# Mutating a nanobody against a CFEM domain-containing protein

The target is an extracellular membrane CFEM domain-containing protein from Coniochaeta sp. 2T2.1.

Target sequence: MKLTLLFASLLPLLLPTAAAWRMTFCTAADTCEGETCQTINGTATTEDCFQTPVKDAKSFFSELEGCTELATFSDTVCDHNSLNIAYDAITVDKFCMAGTEYVTNSFGFVC

Starting nanobody, numbered sequentially along the chain: DVQLQASGGGSVQAGGSLRLSCVASQNIFSTYDLGWYRQVPGSQRERVALIIEGQTGYAGSVEGRFTISRDNAKNSIYLQMNNLKPEDSAVYYCRALGYDDYWGQGTQVTVSS

Structure prediction before any mutation:
Amino acid sequence: MKLTLLFASLLPLLLPTAAAWRMTFCTAADTCEGETCQTINGTATTEDCFQTPVKDAKSFFSELEGCTELATFSDTVCDHNSLNIAYDAITVDKFCMAGTEYVTNSFGFVC
Amino acid sequence: DVQLQASGGGSVQAGGSLRLSCVASQNIFSTYDLGWYRQVPGSQRERVALIIEGQTGYAGSVEGRFTISRDNAKNSIYLQMNNLKPEDSAVYYCRALGYDDYWGQGTQVTVSS
């Protein structure tokens, strides 16, 4: 009976608590995989600013859960004057965005 | 009203190439997000290649083999498909998304072993 109660209590706690994200940034412009790439992940926090794990990233691959927008910036502080593009998260999720003229040094989400 | 016409599909052997074209009836390609999508019967349409504000993107399954391009003077986008595989067989659709959402009628691509 006590084991059953513990198991039942754990099952309701499987509800999602926050949106999650994983971003891969690469300095190569034509691919989102290989030695020029680094990956970071976290939980969604609207209006937070994150720095890319590589300088002047030219491609990225996003894996998003629960966010509606991804924005990339050419500076390291997400200054709106340095905005590259604000992407619809559904459009770019699990998709290699490469072949860009932009460089990226920071990014943020709307969740 | 804007019309998108996709063309250039056909049958080809594995390892071959095709070039798809999509022409718009009005000049909207300079301001809209553009793309090629494909659909196999029984599945949802999947993104193949996109142009978003001058940035291009590709599905991992086609990266390095397919190239999307735009010619604003001809109101056209293209998909150059190289090293085709049987799993690339699908109906290919062009899309322009902006204030409105426009789709072409589709063009069949069939890749045989």

Every structure and effect on binding is computed rather than measured, reflecting how a prediction rates the interface.

## Design 1: I52Q

The binder's I52, in CDR2, rests against target Y87 and M97. With glutamine here, predicted binding falls far behind that of the starting design, which remains the incumbent. No reliable pose emerges, probably because a polar amide suits this hydrophobic patch poorly.

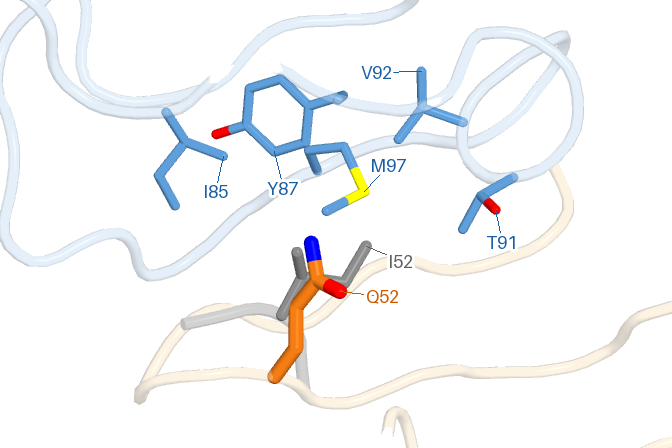
I52Q, with the old side chain gray, the new one orange, and target residues including Y87 and M97 blue. Dashes in these pictures mark polar contacts in a single prediction; some don't hold up in repeat predictions, and the text doesn't count them.

## Design 2: Y58K

Y58, also in CDR2, forms a backbone-to-backbone hydrogen bond with target C96. Y58K is predicted to be roughly affinity-neutral and is not kept. Lysine makes the same bond, suggesting that the main chain matters more here than the ring.

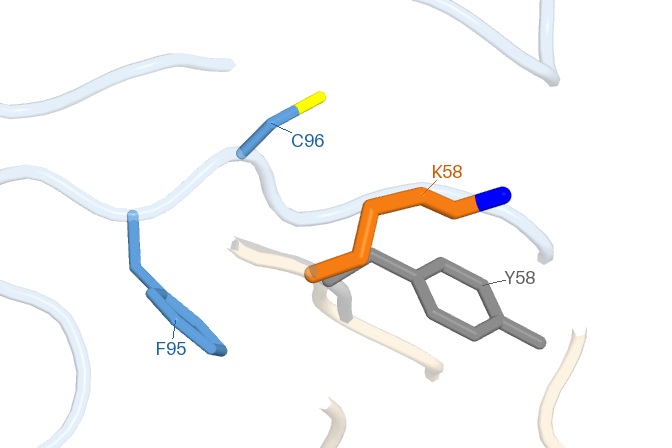
Y58K beside target F95 and C96.

## Design 3: T56V

CDR2 residue T56 pairs its backbone with that of target A98, to which its hydroxyl also bonds. With T56V, the binder is expected to bind much as before, so the incumbent stays. Valine retains only the backbone pairing, which implies that the hydroxyl is dispensable.

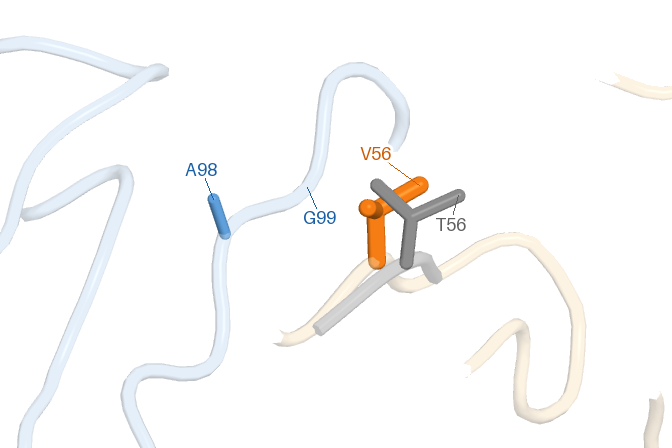
T56V beside target A98 and G99.

## Design 4: E53I and A59W

In CDR2, E53 lies against target I85 and A59 against target F95. Together, E53I and A59W greatly weaken predicted binding and are discarded. The binder cannot be placed with confidence. Tryptophan may be too large for alanine's space, but either mutation could be responsible.

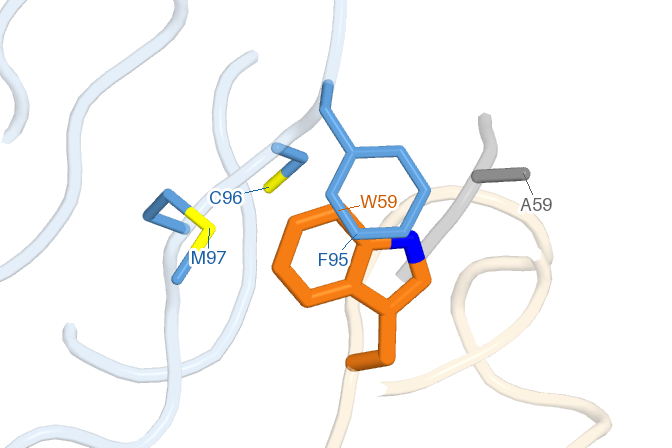
A59W laid onto the incumbent's pose, near target F95, C96 and M97.

## Design 5: L50H and Y58F

L50 in CDR2 contacts target F95, while Y58 bonds to target C96. Modelled binding of the L50H and Y58F variant trails the incumbent's by far, with no dependable pose. Since position 58 accepts lysine, suspicion falls on the polar histidine, though neither mutation is tested alone.

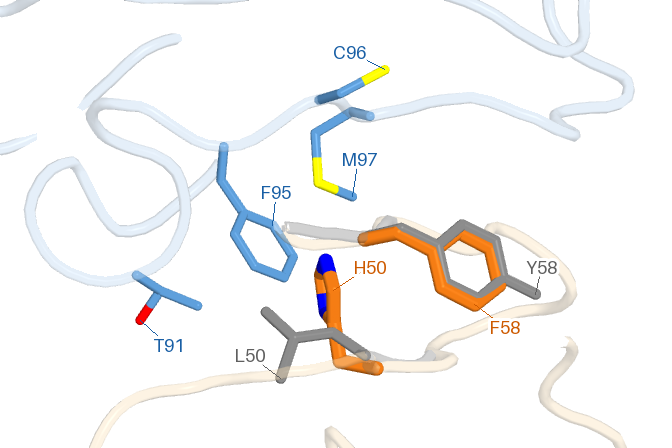
L50H and Y58F laid onto the incumbent's pose, near target T91, F95 and C96.

## Design 6: T56I

Isoleucine replaces T56, the hydrogen-bonding partner of target A98. The mutation is predicted to enhance affinity, and this design becomes the incumbent. The backbone pairing survives, while neighboring Q55 trades contact with target M97 for target Y102. Valine brings no such gain, so isoleucine's extra bulk may help by shifting the loop.

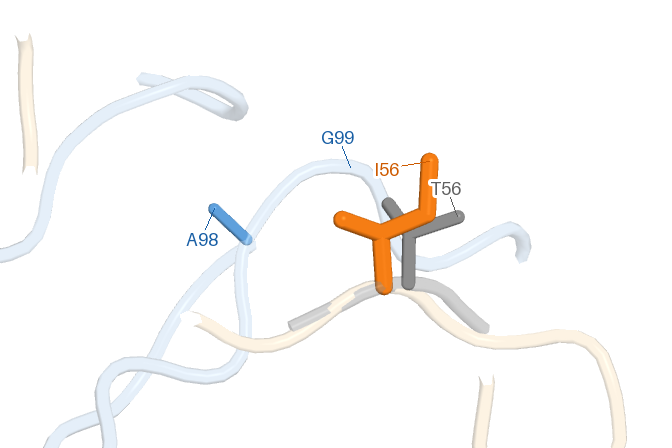
T56I beside target A98 and G99.

## Design 7: L50I

L50I moves the branch point of the side chain touching target F95. The binder is expected to bind less avidly, so leucine stays. Isoleucine reaches target M97 as well as F95, but framework E63 stops packing against target T31. Shape appears to matter alongside hydrophobicity.

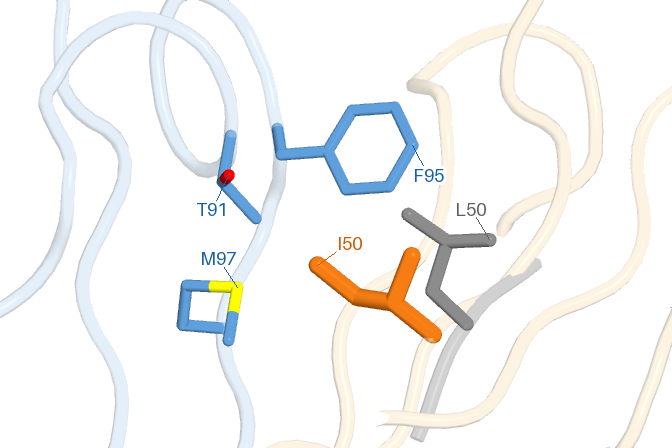
L50I among target T91, F95 and M97.

## Design 8: L50R

Arginine takes the place of L50 against target F95. L50R sharply weakens computed binding and is dropped. No credible complex results, plausibly because a long, charged side chain is costly to bury where leucine fits.

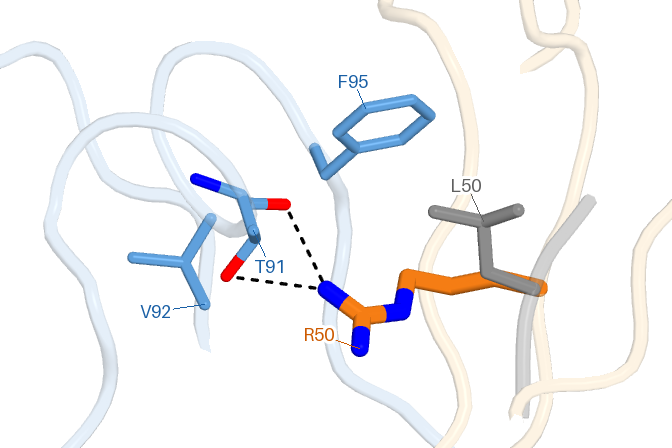
L50R near target T91, V92 and F95.

## Design 9: I52P

In the incumbent, I52 touches target T91 and M97. Predicted binding by the I52P variant lags far behind, and its placement is uncertain. Proline probably removes hydrophobic reach while also constraining the CDR2 backbone.

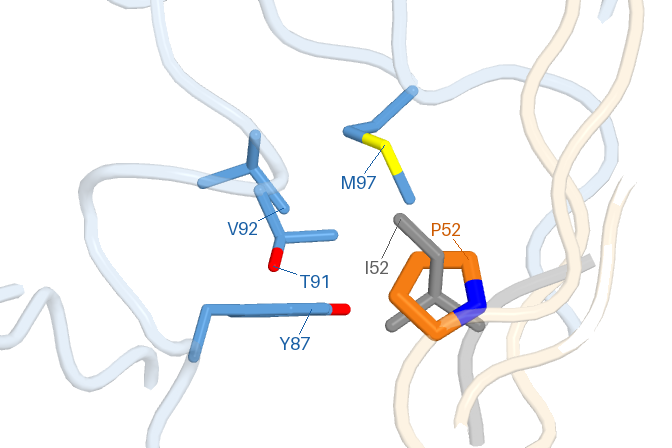
I52P near target Y87, T91 and M97.

## Design 10: G57R and Y58N

G57 in CDR2 only grazes the target stretch from F95 to A98, and Y58 pairs with target C96. G57R with Y58N is predicted to be strongly affinity-reducing, and neither is kept. There is no trustworthy pose to inspect. Arginine may crowd the adjoining backbones, although asparagine could contribute.

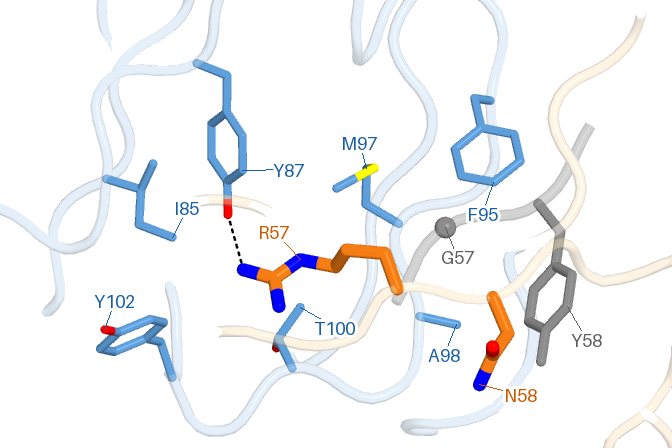
G57R and Y58N near target Y87, F95, M97 and A98.

## Design 11: L50Q

Glutamine, polar but uncharged, replaces L50 beside target F95. The binder is expected to bind far less avidly, and the incumbent stands. The pose is again unresolved. Taken with L50R, this suggests that the site disfavors polarity even without a charge.

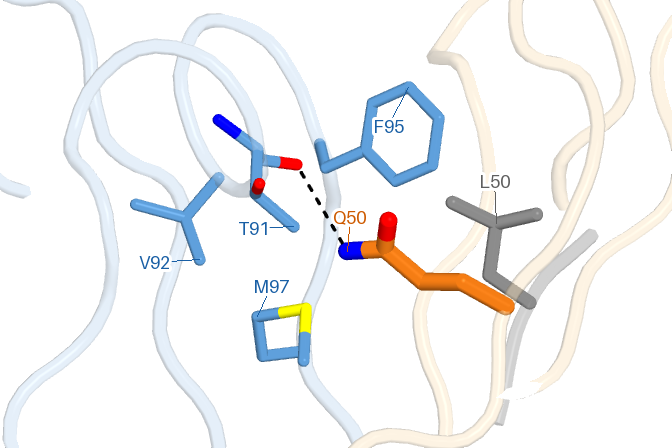
L50Q near target T91, F95 and M97.

## Design 12: G57Q

Glutamine adds a side chain at G57, which skims target F95 through A98. This mutation alone severely weakens modelled binding and is set aside. No convincing pose remains. Glycine's sparse contacts may conceal a need for close approach, or for a backbone shape that other residues resist.

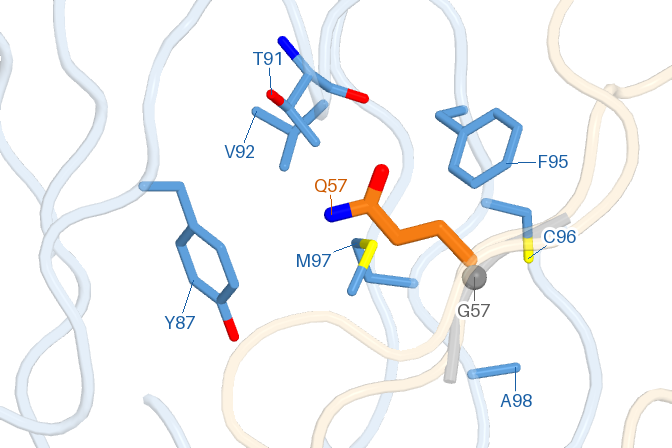
G57Q laid onto the incumbent's pose, near target Y87 and F95 through A98.

## Design 13: Q55M

Q55 in CDR2 lies against target I85 and Y102. Predicted binding by the Q55M variant far surpasses the incumbent's, so the mutation is carried forward with T56I.

Methionine contacts target M97, A98 and Y102. Binder L50 adds target T91 and M97, and binder I52 moves from target T91 to Y87. Hydrogen bonds from Y58 to target C96 and from E63 to target T31 disappear. Better nonpolar packing around the flexible methionine seems to outweigh those losses.

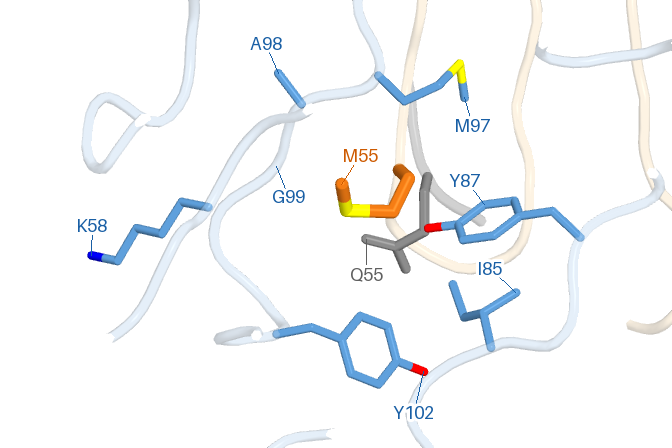
Q55M among target I85, M97, A98 and Y102.

## Design 14: E53N and G57V

E53 now touches target I85 and hydrogen-bonds to target Y102, while G57 brushes target F95 through M97. E53N with G57V is computed to reduce affinity greatly, and both are dropped. No reliable complex is found. Losing glycine is a plausible cause, given G57Q, but the role of E53N is unknown.

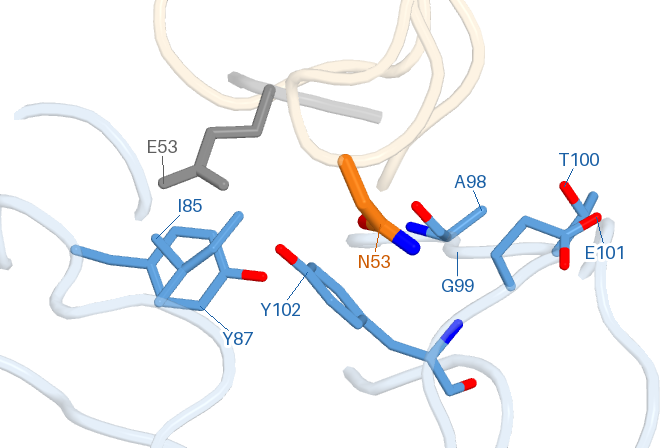
E53N near target I85, Y87 and Y102.

## Design 15: Y58D

Y58 now makes only glancing contact with target F95 and C96. With Y58D, the binder is expected to hold the target less tightly, so tyrosine stays.

The backbone bond to target C96 returns, and framework R47 gains a bond to the backbone of target I90. However, L50 loses target M97, and E53 loses its bond to target Y102. Aspartate's negative charge or low preference for extended backbones may be the cost.

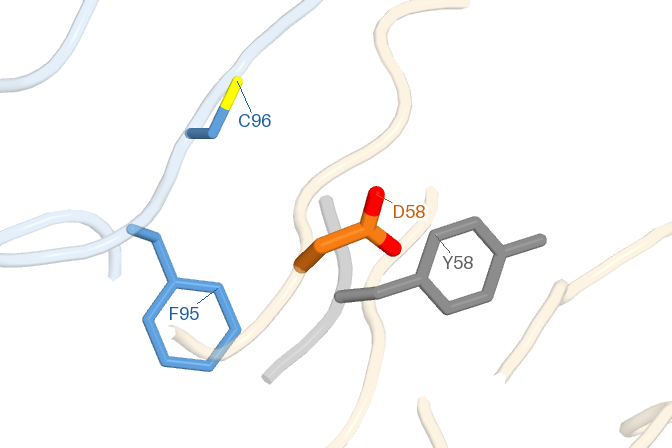
Y58D beside target F95 and C96.

## Design 16: Y58L

Leucine replaces the same Y58 at the edge of target F95 and C96. Y58L leaves predicted binding about unchanged and is not adopted.

The contact changes seen with aspartate recur. In addition, R47 meets target T91, I52 loses target M97, and E63 nears the like-charged target E33. Restoring the bond to target C96 thus seems insufficient for a gain.

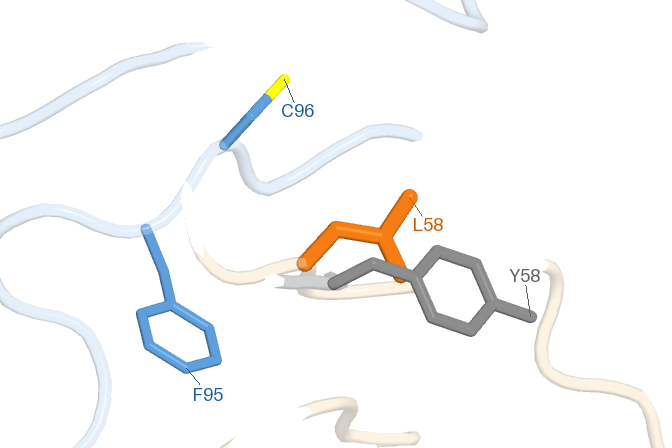
Y58L beside target F95 and C96.

## Design 17: I56P and Y58I

I56 pairs with the backbone of target A98, and Y58 lightly touches target F95 and C96. With I56P and Y58I, modelled binding surpasses the incumbent's, and both mutations are kept.

P56 preserves the pairing, presumably through its carbonyl, since proline has no amide hydrogen. I58 pairs with target C96, R47 gains contacts with target I90 and T91, and E53 now bonds to target Y102 through its own backbone. L50 and I52 both lose target M97. Rigid proline and strand-favoring isoleucine may steady the bound shape, but their contributions cannot be separated.

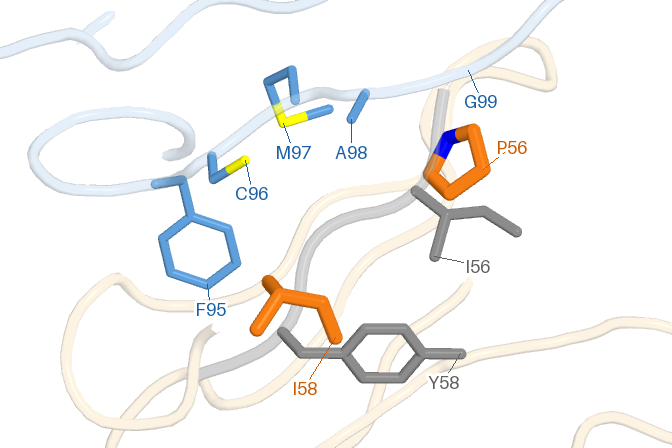
I56P and Y58I along target F95 through G99.

## Design 18: L50D and E53R

L50 contacts target T91 and F95, while E53 contacts target I85 and Y102. L50D with E53R drastically weakens predicted binding, so the incumbent stays. The binder finds no well-defined pose. A buried aspartate would fit the pattern of poorly tolerated polar residues at 50, though the charge reversal at 53 may also matter.

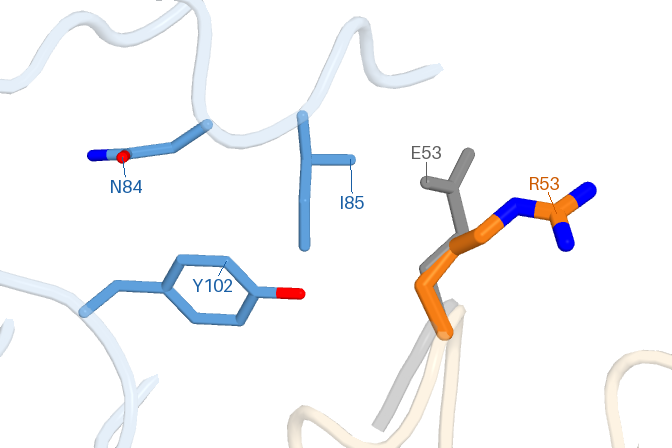
E53R laid onto the incumbent's pose, near target N84, I85 and Y102.

## Design 19: I52Q

I52Q returns in a background where I52 rests on target Y87. It is predicted to be affinity-reducing and is not kept. This time a pose persists: glutamine touches target Y87, L50 regains target M97, and P56 packs against target A98. The amide probably remains a poorer partner for the ring, with the accumulated mutations cushioning the loss.

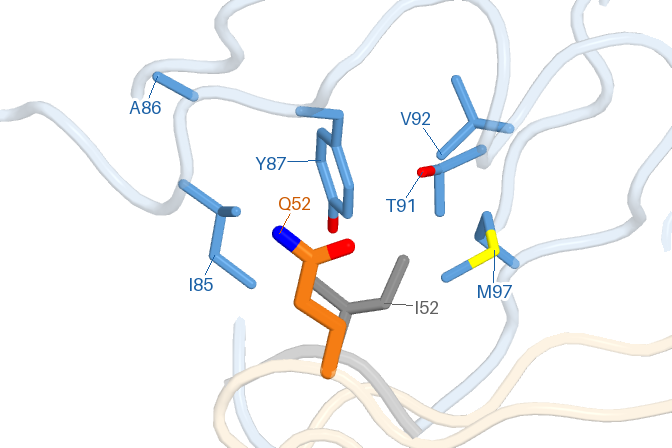
I52Q near target I85, Y87 and M97.

## What the target favors

The best design carries Q55M, T56P and Y58I. Its interface is confidently modelled, and its predicted binding is far better than that of the start.

Final sequence: DVQLQASGGGSVQAGGSLRLSCVASQNIFSTYDLGWYRQVPGSQRERVALIIEGMPGIAGSVEGRFTISRDNAKNSIYLQMNNLKPEDSAVYYCRALGYDDYWGQGTQVTVSS

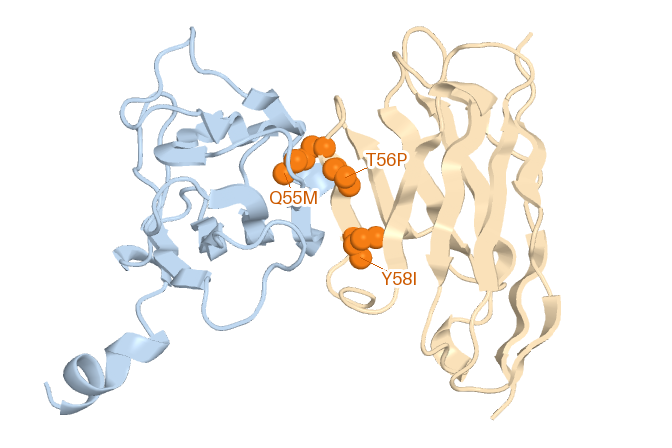
The final complex, with the target pale blue, the binder pale orange and side chains that differ from the start as orange spheres.

The predictions favor a binder that runs CDR2 alongside a target strand, pairing the backbones of P56, I58 and framework G60 with target A98, C96 and K94, respectively. Framework R47 bonds to the backbones of target I90, T91 and D93, and E63 bonds to target T31 and C32, although neither binder residue is tested by mutation.

Around this pairing, the preferred side chains are mostly nonpolar: leucine at 50 against target T91 and F95, isoleucine at 52 against target Y87, and especially methionine at 55 against target M97, A98, G99 and Y102. Position 56 does well with isoleucine, and better with proline when 58 is isoleucine.

The predictions disfavor polar or charged residues at 50, and even isoleucine there, as well as glutamine or proline at 52 and aspartate at the otherwise fairly tolerant 58. E53 and A59 change only in poorly performing pairs, so their individual needs remain open. Position 57 is best left as glycine, however little it appears to touch.